Edits to an Antibody Fv Directed at Carbon Monoxide Dehydrogenase from Bacillales

The target was carbon monoxide dehydrogenase from Bacillales, of which the sequence shown may be a single domain.

Target sequence: MKLNGAAKFNVDVNKIWDSLHDEEILQKVIPGCQQLTLNENGEYDVILKLGVAAVKGEYIGKVRLEDIDKPNYYILHVEGSGNPGHVAAKMDCHLSQIDSGCSLKWQCDAVVGGTIASVGNRVLSGVAKFLADKFFKDIQKTIKTSV

Starting antibody Fv, the first running best, with residues numbered sequentially along each chain: VH: DVQLQESGPSLVKPSQTLSLTCSVTGDLVSGDAWSWIRKFPGNRLEYMGFVNYFGEAYYNPSLKSRISITRDTSKNQYYLDLNSVTTEDTATYYCANRDKNYWGQGTLVTVSA VL: DIVLTQSPATLSVTPGNSVSLSCRASQSIGKGLHWYQQKSHESPRLLIKYANQLQSGIPSRFSGSGSGTDFTLSINSVETEDFGMYFCQQNRQSSRTFGGGTKLEIK

Folding the sequences together gives this model.
Amino acid sequence: MKLNGAAKFNVDVNKIWDSLHDEEILQKVIPGCQQLTLNENGEYDVILKLGVAAVKGEYIGKVRLEDIDKPNYYILHVEGSGNPGHVAAKMDCHLSQIDSGCSLKWQCDAVVGGTIASVGNRVLSGVAKFLADKFFKDIQKTIKTSV
Amino acid sequence: DVQLQESGPSLVKPSQTLSLTCSVTGDLVSGDAWSWIRKFPGNRLEYMGFVNYFGEAYYNPSLKSRISITRDTSKNQYYLDLNSVTTEDTATYYCANRDKNYWGQGTLVTVSA
Amino acid sequence: DIVLTQSPATLSVTPGNSVSLSCRASQSIGKGLHWYQQKSHESPRLLIKYANQLQSGIPSRFSGSGSGTDFTLSINSVETEDFGMYFCQQNRQSSRTFGGGTKLEIK
């Protein structure tokens, strides 16, 4: 399943970069995040509780950053599993400075299995785009309320 | 089935620009990320860089001042330009998919006066 | 920048014996290490992703281990087709640095 999107922020690219790598901010903005812990392998262990009907359930997973080129680029790897199913996703994130702040473009390639896979790729892509859009919206909201 | 093929000159003079083409069949260049890698005499590999899904390129810092990686999605090709070459740039050059195990067969480029 | 140091530079082995190849990173890369094989006159071939994920079509005699800075590629009961160069590569940073390689040769 492949999807893409974009976000724009009213803040400098370095501020967005720092926020996307801040554990406290990530725990607040990752949809359904119950726990986010950096482990000794440089990966985040995560516990999620999603309320979106098509993917509703509890998940445990790992998040890893790769191909880092600060402040402009990284790849986000997500692996997750729970009773509803499992997901493996890779997201390319490109950040650039623009006159009004920062522009972010992302592309995601995901493989989904188990019970949630029966929902179909069209529905799953819609849910994934909704969660990604919410994540970036909440990032900007959190940055604006922080000093 | 995906095939990658390097093409370009086998001999380049010092101070010139080395220009190579990778032709891709069986997959779309626009839908993926694509790399250039080179192997020096003595069997050392160097990752040169890649162009991503959006057409943005990312380079090895050691080459950043003189490398360009671009693509042409209408021809289903992507390119390497390496400026101001020296004899130390003599190598076998490979195109490859960044994330999947698809490689070209490689092309030897010799930099010599 | 992340530097990968492979050792030994050359490893001579009799077919049927087992070997281990080392790769050490200059800073932690988690499990962001991949292993490639390159035989004479061939393109590199991906063996293992993310330290220990054996790729499809690669014989089960290959395995990988490690995390952080210390990584090992193991070949159980080396076969004659296994001789060639072995490289580690990191993907923690976009530079995707390769190690210097280990030559596996017949003894």

The structures and effects described here are all computed by a structural model; they are likely, but none has been verified by experiment.

1. The first variant carried the light-chain edit Arg92Leu, in CDR-L3. It is predicted to improve binding, and the edit was carried forward. In the starting design, the side chain of light-chain Arg92 hydrogen-bonded to the backbone of target Leu65 and packed against target Ile68, while its backbone paired with target Asp67 and Ile68. Leu92 kept both backbone pairings but lost the side-chain hydrogen bond, and its packing on Ile68 was no longer listed. The backbone pairings evidently did not depend on the charged side chain, and an uncharged residue may simply suit this position beside Ile68 better.

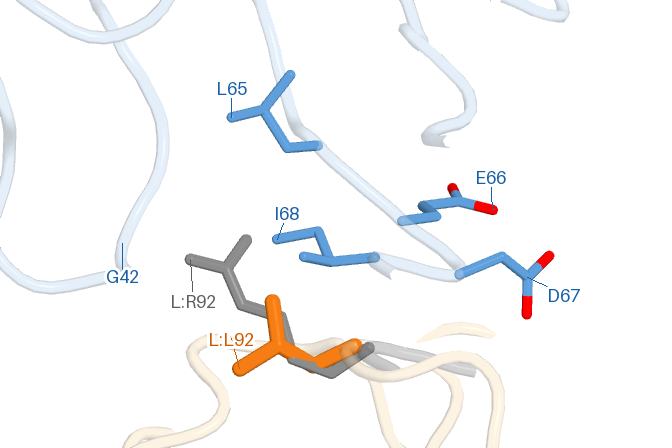
Light-chain Arg92Leu near target Gly42, Leu65, Glu66, Asp67 and Ile68, with the old side chain in gray, the new one in orange and the target's residues in blue. The close-ups each come from a single predicted structure, whose polar contacts are dashed; only those that persist from model to model count as bonds in the text.

2. The next variant combined heavy-chain Gly31Tyr, in CDR-H1, with heavy-chain Arg98Glu, in CDR-H3. The pair is predicted to impair binding severely, and the running best was unchanged. Beforehand, the backbone of heavy-chain Gly31 hydrogen-bonded to target Lys2. Heavy-chain Arg98 hydrogen-bonded to target Tyr73 and formed a salt bridge with target Asp92, although it also lay close to the like-charged Lys90. The model found no reliable placement for the variant, so it offers no new contacts to compare. Reversing the charge at position 98 would be expected to replace attraction to Asp92 with repulsion, but the two edits were not separated.

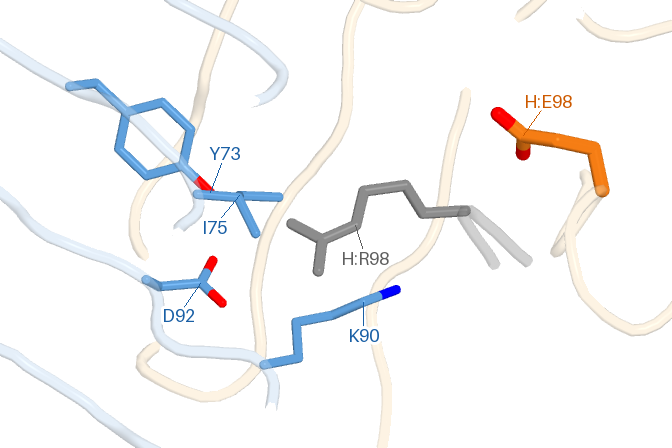
Heavy-chain Arg98Glu near target Tyr73, Ile75, Lys90 and Asp92, with the variant laid onto the earlier design's pose.

3. Light-chain Asn91Ser, in CDR-L3, was then tried alone. This variant is predicted to improve binding, and Ser91 joined the running best. At the position itself little changed: Ser91, like Asn91, hydrogen-bonded to and packed on target Glu66 and paired through its backbone with target Asp67. The differences lay elsewhere. Heavy-chain Arg98 gained a salt bridge with target Asp67, light-chain Leu92 packed on target Ile68, and light-chain Ser94 hydrogen-bonded to target Asp69, while the backbone bond from heavy-chain Gly31 to target Lys2 was lost. These gains may account for the improvement, but the contacts do not show how the edit produced them.

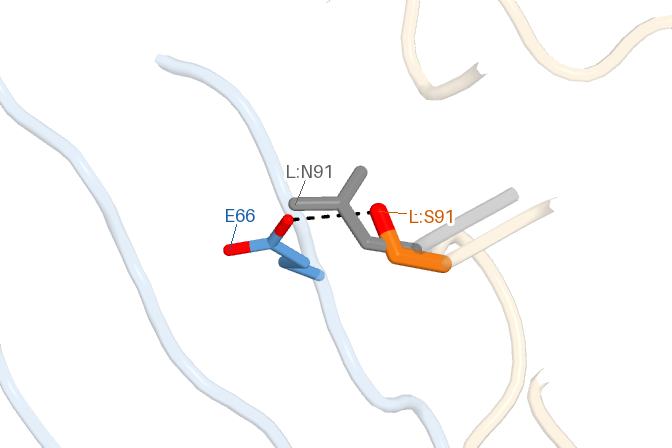
Light-chain Asn91Ser near target Glu66.

4. Light-chain Ser94Asn, also in CDR-L3, was the single edit in this variant. It is predicted to impair binding, and the running best kept Ser94. That serine packed on target Asp67 and Asp69, hydrogen-bonded to Asp69 and paired through its backbone with target Ile68. With Asn94 the antibody adopted a different pose, in which the residue hydrogen-bonded to target Glu43 and packed on target Lys62 instead. The contacts record this displacement but do not explain why asparagine led to it.

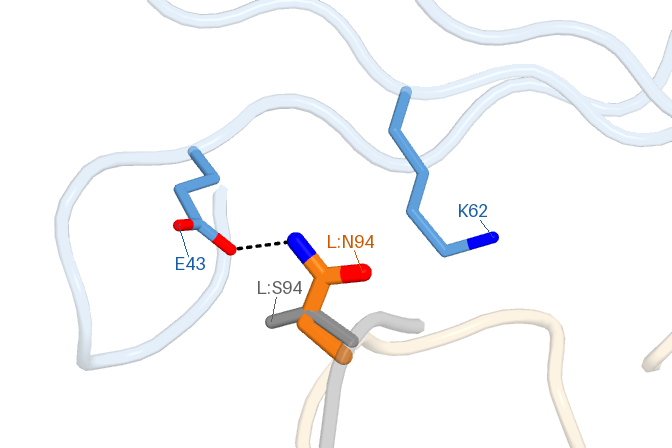
Light-chain Ser94Asn near target Glu43 and Lys62, with the old binder laid onto the new pose.

5. Heavy-chain Tyr53Arg, in CDR-H2, came next. The variant is predicted to impair binding severely, and Tyr53 was retained. In the running best this tyrosine packed on target Gln107, and no dependable pose was obtained once arginine replaced it. Target Lys105 lies nearby, in contact with the neighboring heavy-chain Phe54, so an added positive charge may have been unwelcome here.

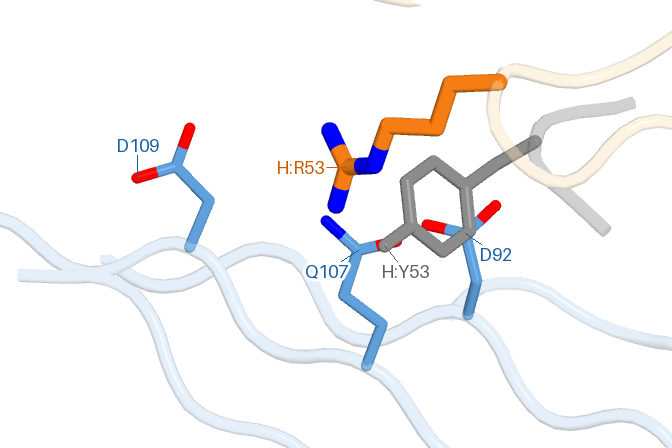
Heavy-chain Tyr53Arg near target Asp92, Gln107 and Asp109, with the variant laid onto the earlier design's pose.

6. In the variant that followed, heavy-chain Arg98Ile was tested without any other edit. Binding is predicted to be severely impaired, so Arg98 stayed in the running best. There, the arginine formed a salt bridge with target Asp67 and a hydrogen bond to target Tyr73, despite its closeness to target Lys90. The modelled complex was again too uncertain to supply new contacts. Isoleucine has neither the charge nor the polarity to replace those two interactions, which is the likeliest reason for the loss.

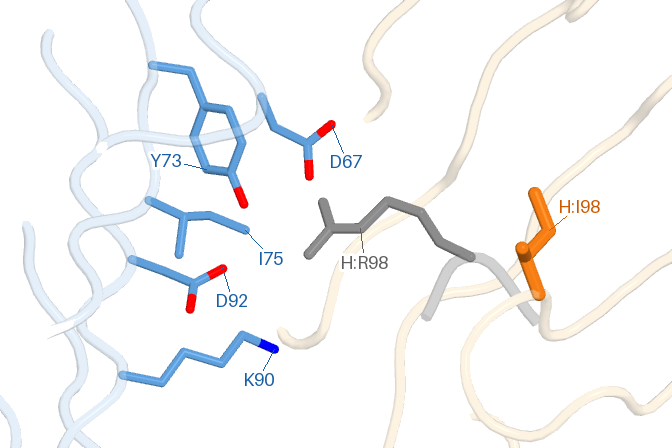
Heavy-chain Arg98Ile near target Asp67, Tyr73, Ile75, Lys90 and Asp92, with the variant laid onto the earlier design's pose.

7. Heavy-chain Asn52Phe, in CDR-H2, was also examined alone. The edit is predicted to impair binding severely and was not kept. Asn52 had only grazed target Tyr73, and Phe52 did little more, touching Tyr73 and His94 lightly. Around it, heavy-chain Tyr58 gained packing on target His94, but heavy-chain Phe54 lost its packing on target Trp106 and Gln107. The unfavorable closeness of heavy-chain Asp99 to target Asp67 also disappeared. The bulk of the new ring may have disturbed Phe54, though these modest changes hardly explain so large an effect.

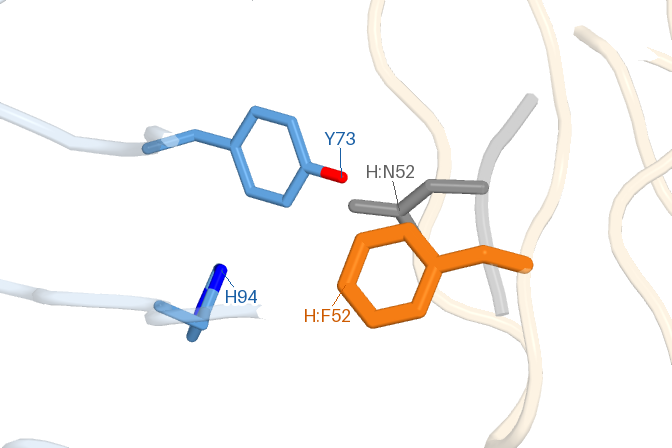
Heavy-chain Asn52Phe near target Tyr73 and His94.

8. Three edits were made together in this variant: heavy-chain Tyr53Lys and Glu56Asp, both in CDR-H2, and light-chain Ile29Val, in CDR-L1. The combination is predicted to impair binding severely, and none of the three was carried forward. Previously, heavy-chain Tyr53 packed on target Gln107 and heavy-chain Glu56 on target His94, while light-chain Ile29 had no steady contact with the target. The variant could not be placed with confidence, so the loss cannot be divided among the edits. Lysine does, however, bring to position 53 the same positive charge as the arginine tried earlier.

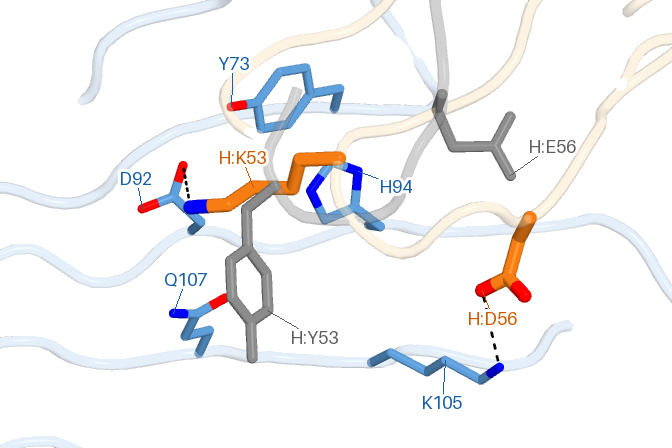
Heavy-chain Tyr53Lys and Glu56Asp near target Tyr73, Asp92, His94, Lys105 and Gln107.

9. This variant joined three light-chain edits: Lys31Asp in CDR-L1, Tyr50Arg in CDR-L2 and Ser94Ile in CDR-L3. Together they are predicted to improve binding, and all three entered the running best. Lys31 had packed on target Asn41; Asp31 paired with it backbone to backbone, although it sat close to the like-charged Glu43. Tyr50 had packed on target Arg64 and Glu66 and hydrogen-bonded to Glu66, whereas Arg50 formed a salt bridge with target Glu43 and packed on Arg64 despite their like charges. Ile94 gave up the hydrogen bond to target Asp69 but kept its packing on Asp67 and Asp69 and its backbone pairing with Ile68, and added packing on Tyr73. Elsewhere, heavy-chain Lys64 gained a salt bridge with target Asp69, while heavy-chain Phe54 lost contacts with target His94, Lys105 and Trp106. The new attraction between Arg50 and Glu43 may have helped, but the individual contributions remain unknown.

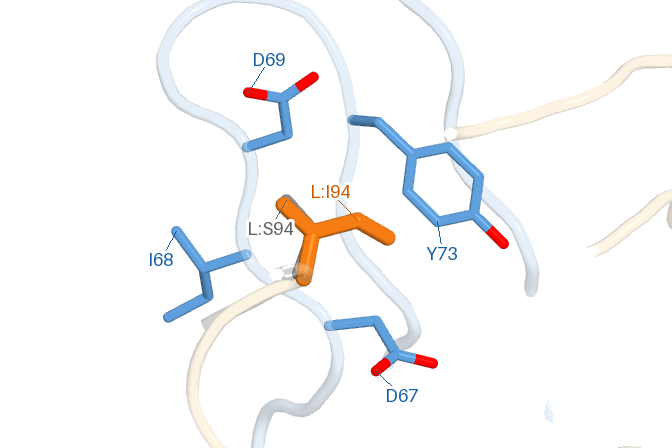
Light-chain Ser94Ile near target Asp67, Ile68, Asp69 and Tyr73.

10. Heavy-chain Tyr58Trp, in CDR-H2, was paired with light-chain Ser91Thr. The variant is predicted to impair binding severely, and both original residues remained. Tyr58 had packed on target Tyr73 and His94 and hydrogen-bonded to His94, but Trp58 made only slight contact with target Asp69. Thr91 preserved every listed contact of Ser91 with Glu66 and Asp67. Heavy-chain Asp99 gained packing on target Lys90, and heavy-chain Lys64 lost its salt bridge with target Asp69. The visible losses thus lie on the heavy chain, perhaps because tryptophan was too large for the tyrosine's place, although the pair does not isolate either edit.

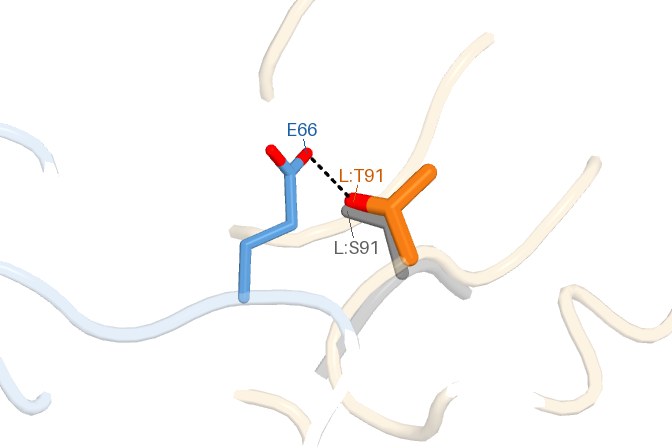
Light-chain Ser91Thr near target Glu66.

11. Two light-chain edits, Arg50Glu and Ile94Thr, made up the next variant. They are predicted to impair binding severely, and the running best stood. Glu50 exchanged the salt bridge with target Glu43 for one with target Arg64, but it also lay close to the like-charged Glu66. Thr94 kept its packing on target Asp67 and Tyr73 and its backbone pairing with Ile68, losing only the contact with Asp69. On the heavy chain, Phe50 gained packing on target Asp67, Asn52 on Tyr73 and Phe54 on His94, while Lys64 lost its salt bridge with Asp69. Repulsion between Glu50 and the target's acidic residues is a plausible cost, but the result belongs to the pair.

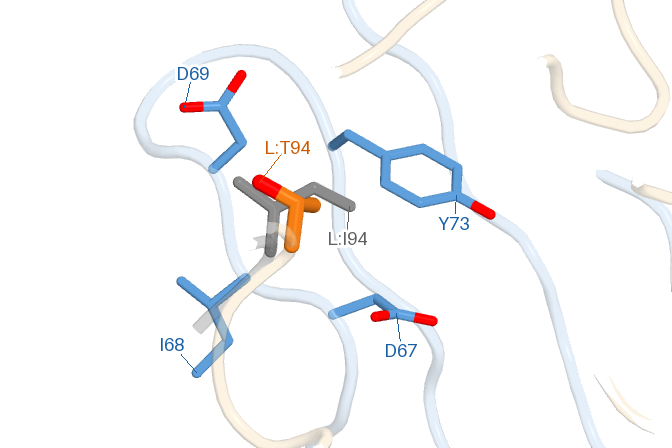
Light-chain Ile94Thr near target Asp67, Ile68, Asp69 and Tyr73.

12. Heavy-chain Tyr53Ile was combined with light-chain Ser91Lys. The variant is predicted to improve binding, and both edits became part of the running best. Tyr53 had by then hydrogen-bonded to the backbones of target Lys90 and Gln107 and to target Asp92, besides packing on Gln107. Ile53 made none of those contacts and packed on target Lys2 and Asp109 instead. Lys91 kept the backbone pairing with target Asp67 but lost the hydrogen bond to and packing on Glu66, and heavy-chain Arg98 lost its salt bridge with target Asp92. More listed contacts were lost than gained, so they do not explain the improvement, nor does the pair show which edit mattered.

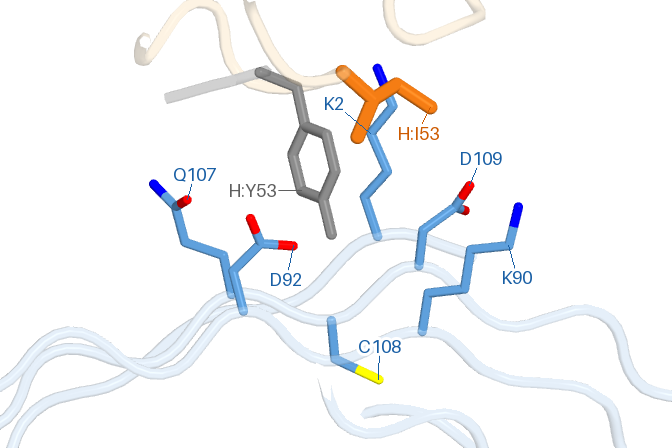
Heavy-chain Tyr53Ile near target Lys2, Lys90, Asp92, Gln107, Cys108 and Asp109.

13. The following variant contained heavy-chain Asn52His and Tyr58Ile together with light-chain Asp31Lys. It is predicted to impair binding severely, and all three edits were dropped. In the running best, heavy-chain Asn52 now hydrogen-bonded to target Asp92 and Gln107, and heavy-chain Tyr58 packed on target Tyr73. Light-chain Asp31 paired with target Asn41 through its backbone and packed on it, close to the like-charged Glu43. No trustworthy pose emerged for the variant. Isoleucine lacks the aromatic ring that Tyr58 set against Tyr73, which may have contributed, but the three edits cannot be told apart.

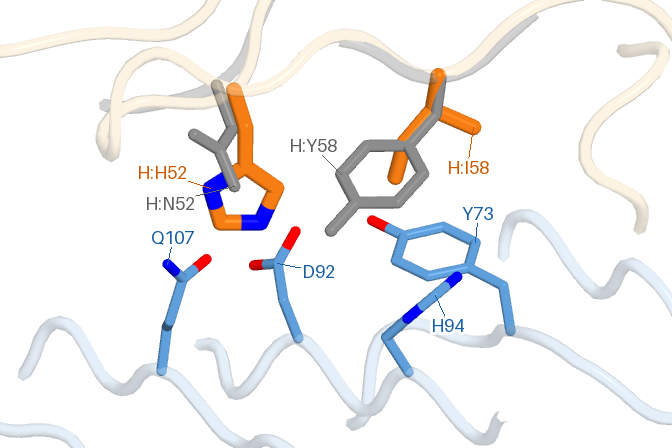
Heavy-chain Asn52His and Tyr58Ile near target Tyr73, Asp92, His94 and Gln107, with the variant laid onto the earlier design's pose.

14. Heavy-chain Tyr58Phe was tried with light-chain Leu92Arg and Ile94Ser. Binding is predicted to be severely impaired, and the running best was left as it was. Phe58 kept the packing on target Tyr73 and added Asp69. Arg92 kept the backbone pairings with Asp67 and Ile68 and the packing on Ile68, and its side chain hydrogen-bonded to the backbone of Leu65. Ser94, in contrast, kept Asp67 and the backbone pairing with Ile68 but lost its packing on Ile68, Asp69 and Tyr73. The pose also shifted: heavy-chain Asn52 lost its hydrogen bonds to target Asp92 and Gln107, and heavy-chain Ile53 moved from Lys2 to Asp92 and Gln107, with Phe54 also reaching Asp92. The smaller, polar Ser94 may have weakened the packing, but the shift cannot be assigned to one edit.

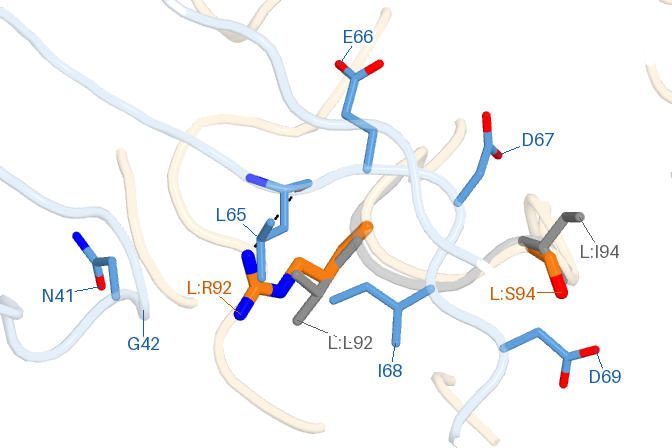
Light-chain Leu92Arg and Ile94Ser near target Asn41, Gly42, Leu65, Glu66, Asp67, Ile68 and Asp69.

15. Heavy-chain Asn52Arg and Tyr58Val formed the next pair. The variant is predicted to impair binding severely, and neither edit was retained. At stake were the hydrogen bonds from Asn52 to target Asp92 and Gln107 and the packing of Tyr58 on target Tyr73. The model again gave no firm placement. Valine, smaller than tyrosine and not aromatic, would be expected to cover Tyr73 less well, but the share of each edit is unresolved.

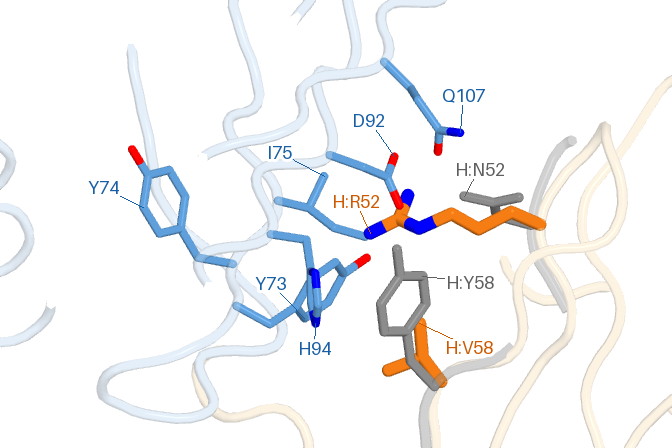
Heavy-chain Asn52Arg and Tyr58Val near target Tyr73, Tyr74, Ile75, Asp92, His94 and Gln107, with the variant laid onto the earlier design's pose.

16. Heavy-chain Asn52Asp was tested with light-chain Arg50Tyr. The two edits are predicted to impair binding severely, and the running best was not replaced. Asp52 lost the hydrogen bonds to target Asp92 and Gln107 and only brushed His94. Tyr50 lost the salt bridge with target Glu43, packing instead on Arg64 and Glu66 and hydrogen-bonding to Glu66. Heavy-chain Arg98 regained a salt bridge with target Asp92, while heavy-chain Ile53 lost its packing on Lys2. A negative charge at position 52 would be expected to repel Asp92, though the change at position 50 may also have contributed.

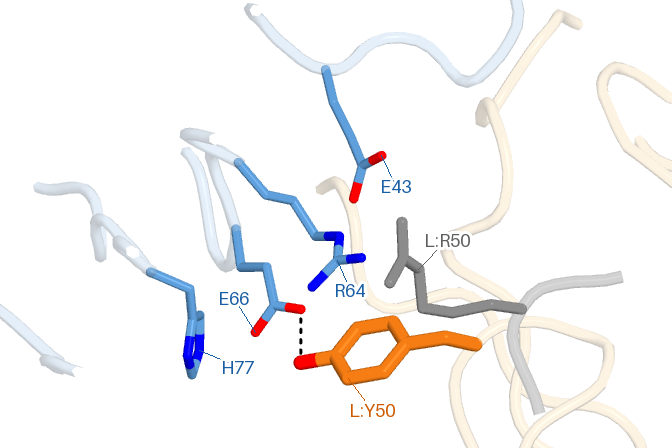
Light-chain Arg50Tyr near target Glu43, Arg64, Glu66 and His77.

The best design overall was therefore the variant of paragraph 12, which is predicted to bind far better than the starting antibody. It differs from the start by heavy-chain Ile53 and light-chain Asp31, Arg50, Lys91, Leu92 and Ile94.

Final design: VH: DVQLQESGPSLVKPSQTLSLTCSVTGDLVSGDAWSWIRKFPGNRLEYMGFVNIFGEAYYNPSLKSRISITRDTSKNQYYLDLNSVTTEDTATYYCANRDKNYWGQGTLVTVSA VL: DIVLTQSPATLSVTPGNSVSLSCRASQSIGDGLHWYQQKSHESPRLLIKRANQLQSGIPSRFSGSGSGTDFTLSINSVETEDFGMYFCQQKLQISRTFGGGTKLEIK

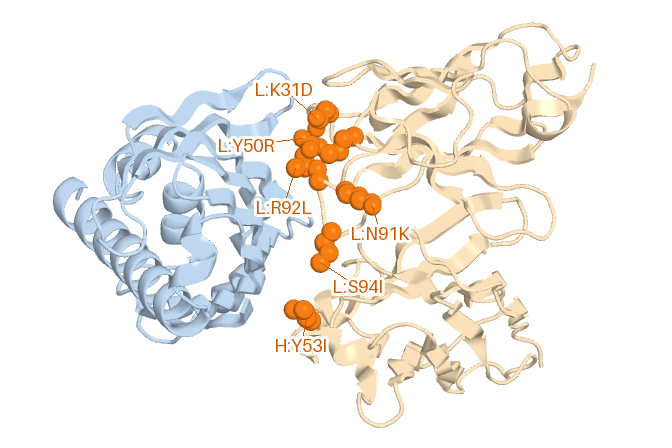
The whole final complex, with the target in pale blue, the binder in pale orange and the side chains that differ from the start as orange spheres.

Taken together, the predictions favor a binder that meets this target with nonpolar and aromatic side chains, a few well-placed polar or charged ones, and a light-chain CDR-L3 paired along target Asp67 and Ile68. Heavy-chain Arg98 has the clearest support: its replacement by isoleucine alone was severely harmful, and glutamate failed as part of a pair. At heavy-chain position 52, asparagine is favored; phenylalanine failed alone, and histidine, arginine and aspartate failed in combinations. Tyrosine is favored at heavy-chain position 58 beside target Tyr73, since tryptophan, isoleucine, phenylalanine and valine all failed, though always with other edits. Heavy-chain position 53 appears to accept isoleucine but not a positive charge: arginine failed alone and lysine in a combination.

On the light chain, leucine is preferred to arginine at position 92, and isoleucine at position 94 is supported only by combined edits, whereas asparagine there was harmful by itself. Arginine at position 50, opposite target Glu43, and aspartate at position 31 also rest on combined evidence. Position 91 is less settled: serine improved on asparagine, and lysine arrived in a successful pair. Heavy-chain Phe50, Phe54 and Asp99 were never varied; in the final model the two phenylalanines pack on the target and Asp99 forms a salt bridge with target Lys90, so keeping them is prudent rather than proven. What the predictions advise against is adding positive charge at heavy-chain position 53, removing it at heavy-chain position 98, or exchanging Asn52 or Tyr58 on the strength of a superficial resemblance.